# Reading a nanobody interface, one mutation at a time

## The starting design and how it sits

The target is a DUF4224 domain-containing protein from Methylotenera sp.; the sequence below may be one domain of it. The binder is a nanobody, a single antibody domain that usually meets its target through three loops: CDR1, CDR2 and CDR3. Residues are numbered sequentially along each chain shown, not by an antibody scheme.

Target sequence: MSLFLAQTDLIQLTGYARKAKQCAQLSIMNIPYRVNVRGEPLVTIAYINGLKAEPIKTGWQSNLMAA

Starting nanobody: QVQLQESGGGLVQAGGSLRLSCAVSGSVFRIALMDWYRQAPGKQRELVASLTDNGGADYADSVKGRFTITRDNAKNTVYLQMNSLKPEDTAVYYCHAIVQERGSPGLADEYWGQGTQVTVSS

Structure prediction before any mutation:
Amino acid sequence: MSLFLAQTDLIQLTGYARKAKQCAQLSIMNIPYRVNVRGEPLVTIAYINGLKAEPIKTGWQSNLMAA
Amino acid sequence: QVQLQESGGGLVQAGGSLRLSCAVSGSVFRIALMDWYRQAPGKQRELVASLTDNGGADYADSVKGRFTITRDNAKNTVYLQMNSLKPEDTAVYYCHAIVQERGSPGLADEYWGQGTQVTVSS
């Protein structure tokens, strides 16, 4: 069982196949992610499963969204 | 209404340097991605450098170590510092960005500049 979304899941979630665009879209959506050594975004399945109860988070995004 | 405007192109001798600028104007909430592409005559447009708003920079192998992408968030401007230029770098350089407009949380669009010519003479 994987702990992270597969590439096909990331494409469905973000609409982009290119890793930099995936990262950009995840930031816009306020979805927390980490970046591996190849620059690919890692999004936990646990976060996605918890979205229905999750409060708004600001962790990985630019502070331009703080307003 | 979001617009990208490149500047800083021109003619330079091989081994020289140029700095390209791309200013993003309009109702900007966030610039999530800034890219530079280039297109040489008779070739496909290619990605040269990319910078996400979390600071991740990536480069095409052909320019690694010679080009540096940076951004100034206060000015909504991205820069491409091009050092050790070669005739093979001759192309039209295009700015590309993913921009979230004010009043549209969770939504963003891709925007392109009109391009700036870089010519490297031998």

Every structure and every outcome here is computed, not measured, and any of these predictions may be mistaken.

The starting design has no reliable predicted placement on the target, so its contacts cannot be read. It is the first reference. Each trial changes the current reference, and its mutations are carried forward only if the result says so.

## Trial 1: arginine in place of Ser104

Ser104 of the binder lies in CDR3. It is small and polar, and with no dependable placement its contacts are unknown. What happens when a long, positively charged side chain takes its place?

Result: The mutation is predicted to be neutral, and the reference keeps Ser104. The new Arg104 shows no steady contact with the target, which may be why the added charge makes little difference.

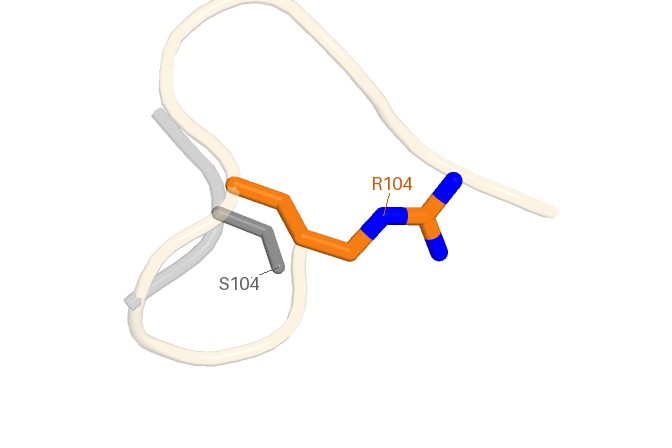
Arginine in place of Ser104 on the binder, with the old side chain gray and the new one orange; target residues would be blue, but none is close enough to be drawn. Only one of the repeated predictions is pictured each time, with dashes for its possible hydrogen bonds; the description keeps to bonds found in a majority of the models.

## Trial 2: tyrosine in place of Gly56 and tyrosine in place of Ile98

Gly56 is in CDR2 and has no side chain; Ile98 is in CDR3 and is purely greasy. Neither has a readable contact in the reference. Do two tyrosines, each with an aromatic ring and a polar hydroxyl, help or hurt?

Result: Computed binding goes up, and both tyrosines enter the reference. Tyr98 now hydrogen-bonds to the target's Tyr16 and Gln25 and rests against Tyr16, Ala24 and Ile28. Tyr56 hydrogen-bonds to the backbone of the target's Arg38 and lies against Arg38 and Gly39. Tyrosine probably suits these mixed surfaces because it offers both a ring and a polar group, though the trial does not separate the two mutations.

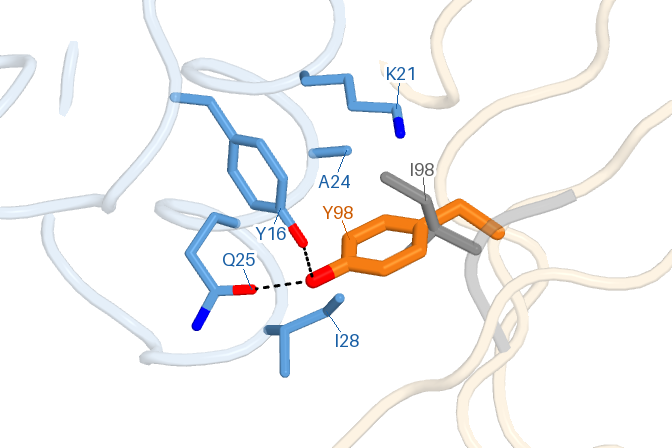
Tyrosine in place of Ile98 on the binder, near target residues Tyr16, Lys21, Ala24, Gln25 and Ile28.

## Trial 3: arginine in place of Tyr98

In the reference, the binder's Tyr98 hydrogen-bonds to the target's Tyr16 and Gln25 and is packed against Tyr16, Ala24 and Ile28. Arginine can also form hydrogen bonds, but it is charged and has no aromatic ring. Is that enough?

Result: The change is predicted to weaken binding, so Tyr98 stays. The variant has no reliable placement, and no new contacts can be read. A likely reason is that arginine cannot supply tyrosine's pairing of an aromatic ring with a hydroxyl.

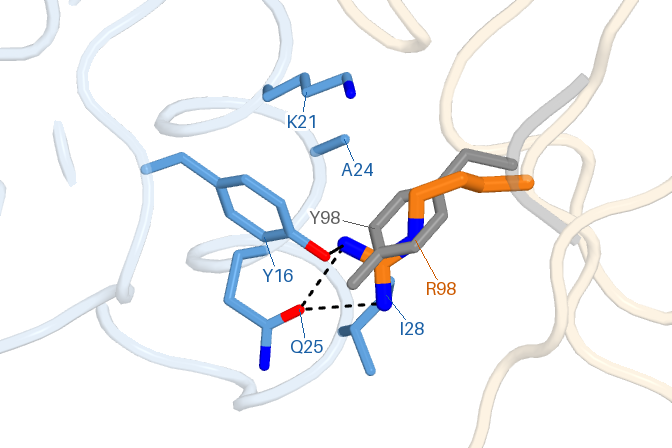
Arginine in place of Tyr98 on the binder, near target residues Tyr16, Lys21, Ala24, Gln25 and Ile28.

## Trial 4: alanine in place of Leu33

Leu33, in CDR1, rests against Ala20 and Lys21 on one of the target's helices. Alanine is still nonpolar but much smaller. How much does the missing bulk matter?

Result: A large predicted loss follows, and the reference keeps Leu33. The variant's placement is no longer dependable. Alanine is probably too short to fill the space leucine occupies against the helix.

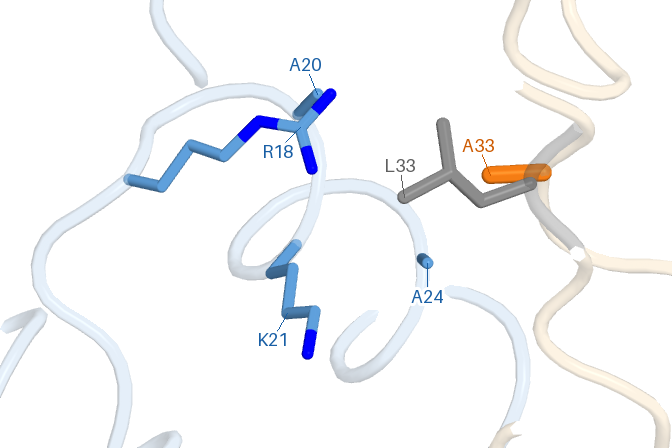
Alanine in place of Leu33 on the binder, with the variant laid onto the earlier design's pose, near target residues Arg18, Ala20, Lys21 and Ala24.

## Trial 5: isoleucine in place of Thr52 and threonine in place of Asn54

Both positions are in CDR2. Thr52 sits against the target's Ala20, while Asn54 hydrogen-bonds to the target's Tyr33. One mutation adds greasy surface; the other puts a visible hydrogen bond at risk. Which way does the pair tip?

Result: The pair is predicted to strengthen binding, and both mutations join the reference. Ile52 reaches Cys23 as well as Ala20, while Thr54 makes only slight contact with Tyr33 and Val35, without the old hydrogen bond. Elsewhere, the binder's Arg30 gains a hydrogen bond to the target's Asn30, and Gln100 comes to lie against Ile28. Tyr56 gives up its contacts with Arg38 and gains one with Val35. Isoleucine's greasier side chain plausibly suits the Ala20 and Cys23 patch, but the separate effects are not known.

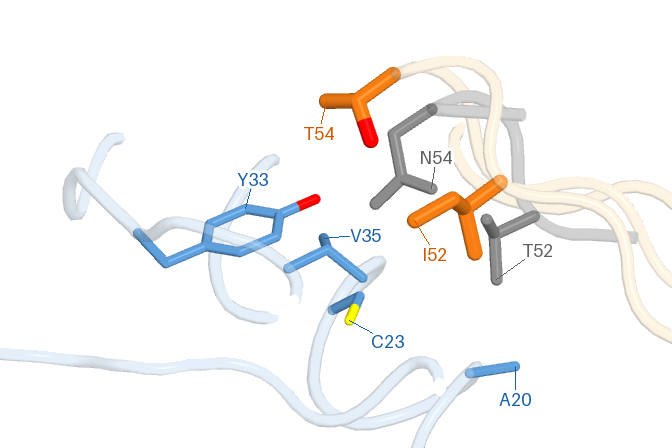
Isoleucine in place of Thr52 and threonine in place of Asn54 on the binder, near target residues Ala20, Cys23, Tyr33 and Val35.

## Trial 6: glutamine in place of Leu33, methionine in place of Tyr56 and isoleucine in place of Leu107

Leu33 covers the target's Ala20 and Lys21, Tyr56 lies against Val35 and Gly39, and Leu107, in CDR3, only brushes Ile28. The mutations bring in a polar chain, a flexible greasy one and a near-copy of leucine. Can the interface absorb all three?

Result: Computed binding drops sharply, and none of the three is kept. No reliable placement remains. Glutamine's polar end may suit the greasy contact at position 33 poorly, but the loss cannot be assigned to any one mutation.

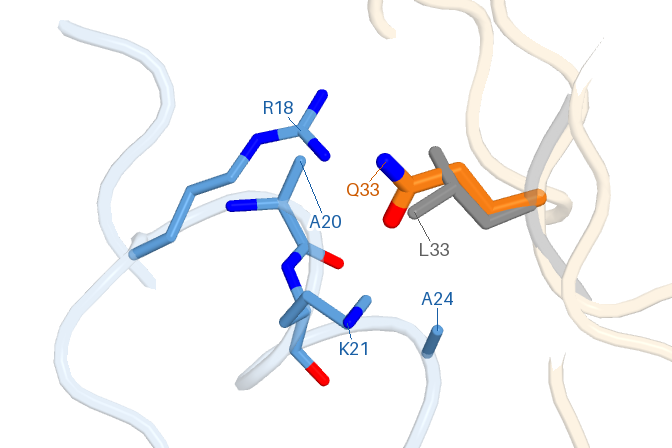
Glutamine in place of Leu33 on the binder, with the variant laid onto the earlier design's pose, near target residues Arg18, Ala20, Lys21 and Ala24.

## Trial 7: alanine in place of Ser50, lysine in place of Tyr56 and aspartate in place of Leu107

Ser50, in CDR2, has slight contact with the target's Arg18 and Ala20. Tyr56 rests on Val35 and Gly39, and Leu107 lightly meets Ile28. Two of the new residues carry charge, one positive and one negative. What is the likely cost?

Result: The set is predicted to be strongly deleterious, and the reference is unchanged. The variant has no dependable placement. Lysine lacks the ring that Tyr56 lays against the target, which may contribute, though three simultaneous mutations leave the cause open.

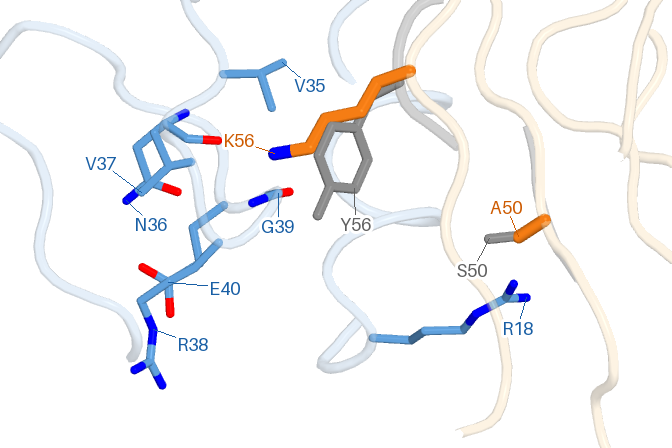
Lysine in place of Tyr56 and alanine in place of Ser50 on the binder, with the variant laid onto the earlier design's pose, near target residues Arg18, Val35, Asn36, Val37, Arg38, Gly39 and Glu40.

## Trial 8: methionine in place of Ala32

Ala32, in CDR1, is a small residue held against the target's Ala24 and Ile28. Methionine is also nonpolar but far longer. Does more greasy surface mean more binding here?

Result: No; the predicted loss is large, and Ala32 stays. The methionine variant has no trustworthy placement. The longer side chain is probably too bulky for a spot where alanine already meets the helix closely.

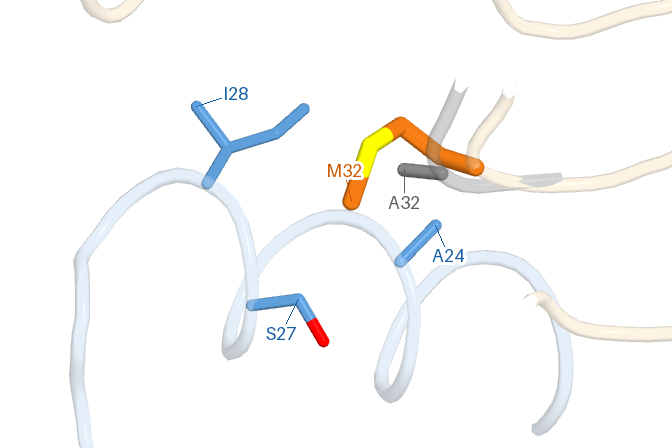
Methionine in place of Ala32 on the binder, near target residues Ala24, Ser27 and Ile28.

## Trial 9: methionine in place of Ile52

The reference's Ile52 sits against the target's Ala20 and Cys23. Methionine is nonpolar too, but its chain is unbranched and more flexible. Are two greasy residues interchangeable at this position?

Result: Binding is predicted to weaken greatly, so Ile52 remains. No contacts can be read for Met52, because the placement is unreliable. As both residues are nonpolar, side-chain shape seems a likelier explanation than greasiness alone.

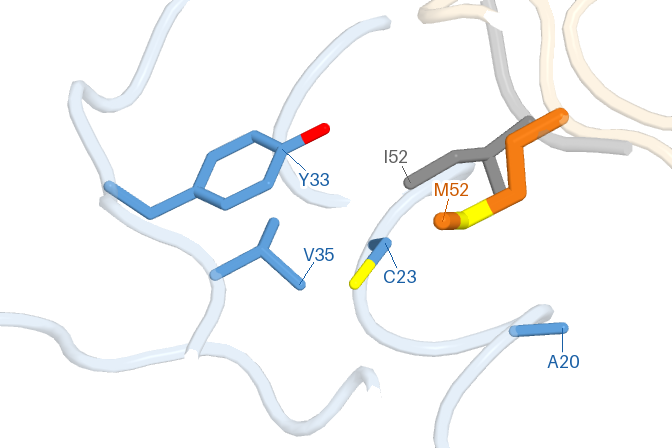
Methionine in place of Ile52 on the binder, near target residues Ala20, Cys23, Tyr33 and Val35.

## Trial 10: threonine in place of Phe29 and methionine in place of Ala32

Phe29, in CDR1, has no steady contact with the target, whereas Ala32 lies against Ala24 and Ile28. Methionine at position 32 returns, now beside a smaller, more polar residue at position 29. Does the new partner rescue it?

Result: The pair is predicted to be deleterious, and neither mutation is carried forward. Again there is no reliable placement. Methionine's size at position 32 remains a reasonable suspect, while the contacts say nothing about what the change at Phe29 does.

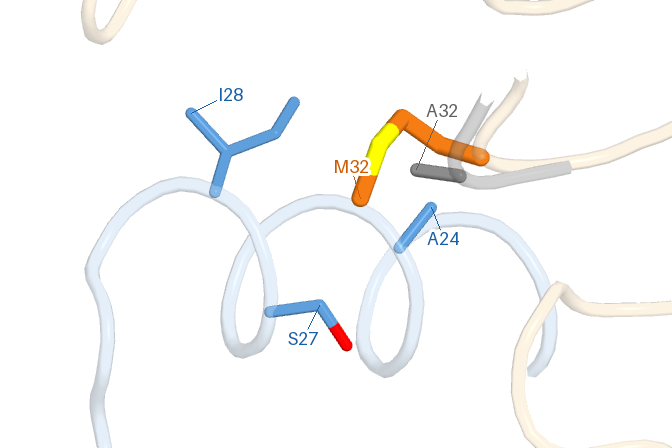
Methionine in place of Ala32 on the binder, near target residues Ala24, Ser27 and Ile28.

## Trial 11: histidine in place of Tyr56 and glutamate in place of Gly106

Tyr56 rests against the target's Val35 and Gly39. Gly106, in CDR3, makes slight contact with Gln25 and Ile28. Histidine keeps an aromatic ring, while glutamate adds size and negative charge. Is keeping the ring enough?

Result: Computed binding goes down, and the reference keeps Tyr56 and Gly106. His56 still lies against Val35 and Gly39, but Glu106 has no steady contact with the target. The binder's Tyr37 even gains a hydrogen bond to the target's Arg18. These contacts do not clearly explain the loss, and the two mutations are not separated.

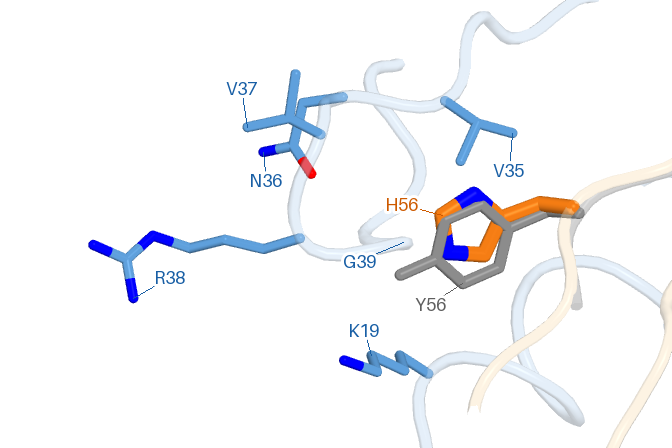
Histidine in place of Tyr56 on the binder, near target residues Lys19, Val35, Asn36, Val37, Arg38 and Gly39.

## Trial 12: asparagine in place of Leu33 and serine in place of Gly103

Leu33 still covers the target's Ala20 and Lys21. Gly103, in CDR3, has no steady contact. Asparagine is shorter than leucine and polar; serine adds a small polar group to the loop. What should one expect?

Result: A large loss is predicted, and both original residues stay. The variant lacks a dependable placement. Replacing leucine's greasy surface with a polar group is a plausible cause, although the serine cannot be cleared of a part in it.

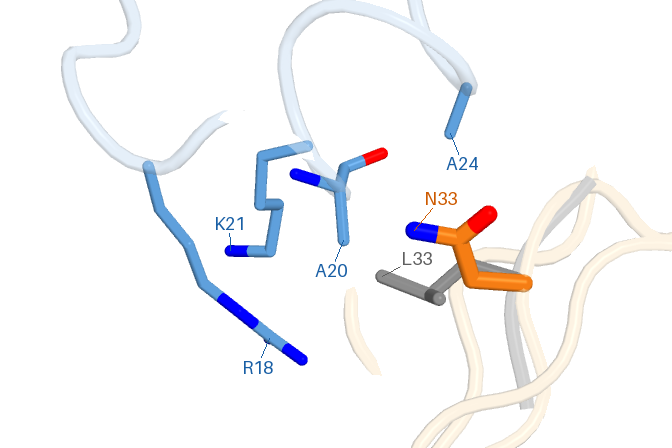
Asparagine in place of Leu33 on the binder, with the variant laid onto the earlier design's pose, near target residues Arg18, Ala20, Lys21 and Ala24.

## Trial 13: glycine in place of Ala32, glycine in place of Tyr56 and asparagine in place of Tyr98

Ala32 meets the target's Ala24 and Ile28. Tyr56 lies on Val35 and Gly39. Tyr98 hydrogen-bonds to Tyr16 and Gln25 while resting against Tyr16 and Ala24. All three replacements are smaller. Can the interface spare that much side chain?

Result: The trio is predicted to weaken binding severely, and none is adopted. No reliable placement survives. Losing two aromatic rings and a methyl group probably strips away useful contact surface, but the share due to each is unknown.

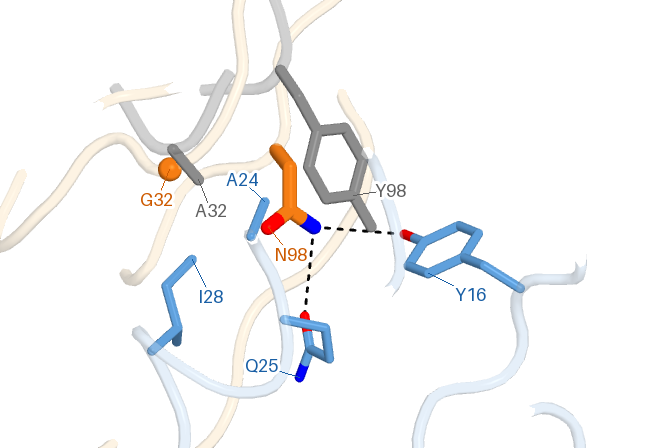
Asparagine in place of Tyr98 and glycine in place of Ala32 on the binder, near target residues Tyr16, Ala24, Gln25 and Ile28.

## Trial 14: asparagine in place of Asp35 and asparagine in place of Gly106

Asp35, in CDR1, forms a salt bridge with the target's Arg18, and Gly106 lightly contacts Gln25 and Ile28. Asparagine resembles aspartate in size but is neutral. How much rides on the charge?

Result: Computed binding falls steeply, and the reference keeps Asp35 and Gly106. The variant's placement cannot be trusted. Neutral asparagine cannot form the salt bridge with Arg18, a likely contributor, but the change at position 106 may matter too.

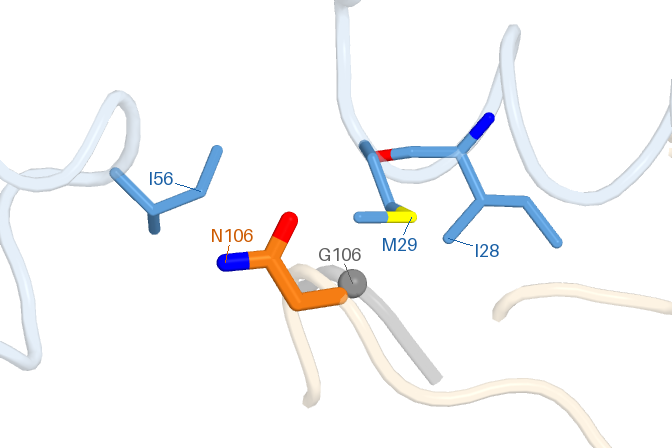
Asparagine in place of Gly106 on the binder, near target residues Ile28, Met29 and Ile56.

## Trial 15: asparagine in place of Ser50 and tryptophan in place of Tyr98

Ser50 has only light contact with the target's Arg18 and Ala20. Tyr98 hydrogen-bonds to Tyr16 and Gln25 and rests against Tyr16 and Ala24. Tryptophan keeps aromatic character but is larger and has no hydroxyl. Will any big aromatic do?

Result: The pair is predicted to be strongly deleterious, and Ser50 and Tyr98 stay. There is no reliable placement to inspect. Tryptophan's extra size and missing hydroxyl may both count against it, with the caveat that Ser50 changes at the same time.

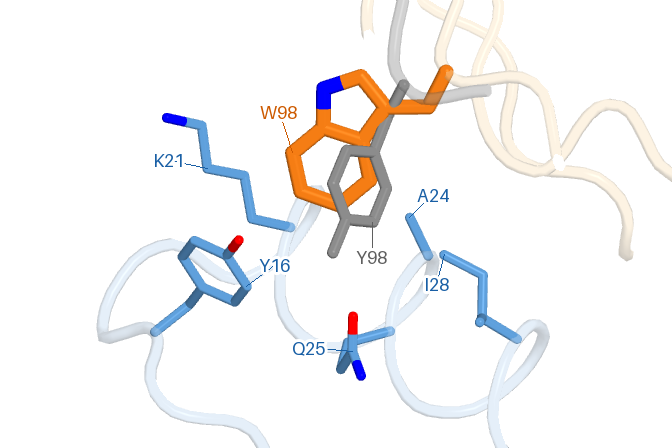
Tryptophan in place of Tyr98 on the binder, near target residues Tyr16, Lys21, Ala24, Gln25 and Ile28.

## Trial 16: glycine in place of Ala108

Ala108, in CDR3, is packed against the target's Ile28. Glycine removes its methyl group and makes the chain more flexible. Is this a lost contact or a useful loosening?

Result: A gain is predicted, and Gly108 enters the reference. Gly108 has only slight contact with Gln25 and Ile28, but the backbone of the binder's Gly106 gains a hydrogen bond to Gln25. The smaller, more flexible residue may let the loop settle into that arrangement.

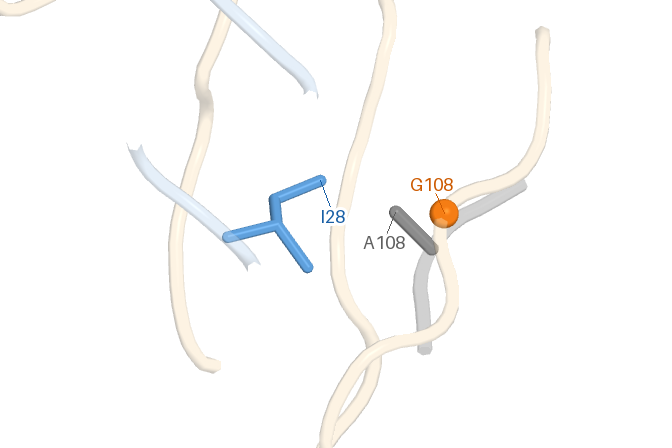
Glycine in place of Ala108 on the binder, near target residue Ile28.

## Trial 17: arginine in place of Leu107

Leu107, in CDR3, makes only slight contact with the target's Ile28. Arginine is longer and positively charged. Does giving up a greasy residue beside an isoleucine carry a price?

Result: The mutation is predicted to be beneficial, and Arg107 is carried forward. Its contact with Ile28 is as slight as leucine's was, so the listed contacts do not explain the improvement.

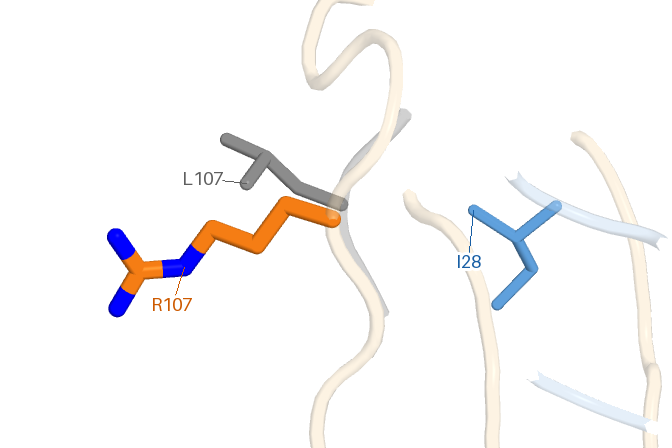
Arginine in place of Leu107 on the binder, with the old binder laid onto the new pose, near target residue Ile28.

## Trial 18: asparagine in place of Met34, arginine in place of Gly103 and serine in place of Pro105

Met34 is in CDR1; Gly103 and Pro105 are in CDR3. None has steady contact with the target. The replacements are more polar, and one is charged. Can residues outside the direct contacts still shift the prediction?

Result: Computed binding rises, and all three mutations join the reference. Asn34 and Arg103 still have no steady contact, while Ser105 lightly meets Ile28. Tyr98 also comes to rest against the target's Lys21. These modest changes may help, but they neither fully explain the gain nor show which mutation matters.

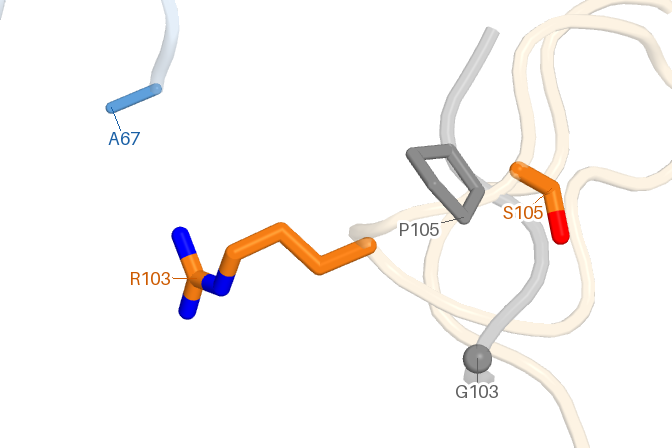
Serine in place of Pro105 and arginine in place of Gly103 on the binder, near target residue Ala67.

## The final design

The reference after the last trial is the best design overall, with a large predicted improvement over the start and a confidently predicted interface.

Final nanobody: QVQLQESGGGLVQAGGSLRLSCAVSGSVFRIALNDWYRQAPGKQRELVASLIDTGYADYADSVKGRFTITRDNAKNTVYLQMNSLKPEDTAVYYCHAYVQERRSSGRGDEYWGQGTQVTVSS

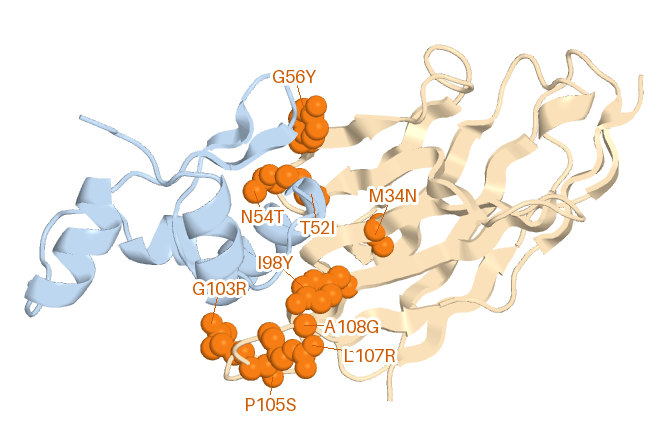
The whole final complex, with the target pale blue, the binder pale orange, and the side chains that differ from the start shown as orange spheres.

## What this target wants from a binder

The predictions favor a binder that covers the target's helical surface from Arg18 to Ile28 and also reaches Val35 and Gly39.

In CDR1, position 33 favors leucine against Ala20 and Lys21. Alanine alone fares far worse, and the polar replacements also lose, though in company. Position 32 favors alanine: methionine alone is too much, and glycine appears only in a losing trio. Asp35 is worth keeping for its salt bridge with Arg18, although its loss was never tested alone. Arg30 adds a hydrogen bond to the backbone of Ser27 and rests against Ile28.

In CDR2, position 52 favors branched, greasy isoleucine over methionine against Ala20 and Cys23. Its advantage over threonine was seen only alongside another mutation. Asp53 contributes a hydrogen bond to Ser27. Position 56 favors tyrosine, which lies against Val35 and Gly39 and hydrogen-bonds to the backbone of Gly39. Every alternative tried there after tyrosine's arrival came in a losing combination, so the preference is suggestive.

In CDR3, Tyr98 is central: it hydrogen-bonds to Tyr16 and Gln25 and touches Tyr16, Lys21, Ala24 and Ile28. Arginine alone is unfavorable there, and asparagine and tryptophan lose in combinations. Gly106 offers a backbone hydrogen bond to Gln25, and larger residues there appear only in losing pairs. Glycine at 108 and arginine at 107 are each favored alone, the latter without a clear contact-based reason. Glu110 forms a salt bridge with Lys21 and deserves protection.

The broad advice is to match side-chain size closely against the helix, keep the paired charges, and avoid assuming that a bigger or greasier residue will help. Loop positions with little direct contact remain worth exploring, because some of the predicted gains arise there.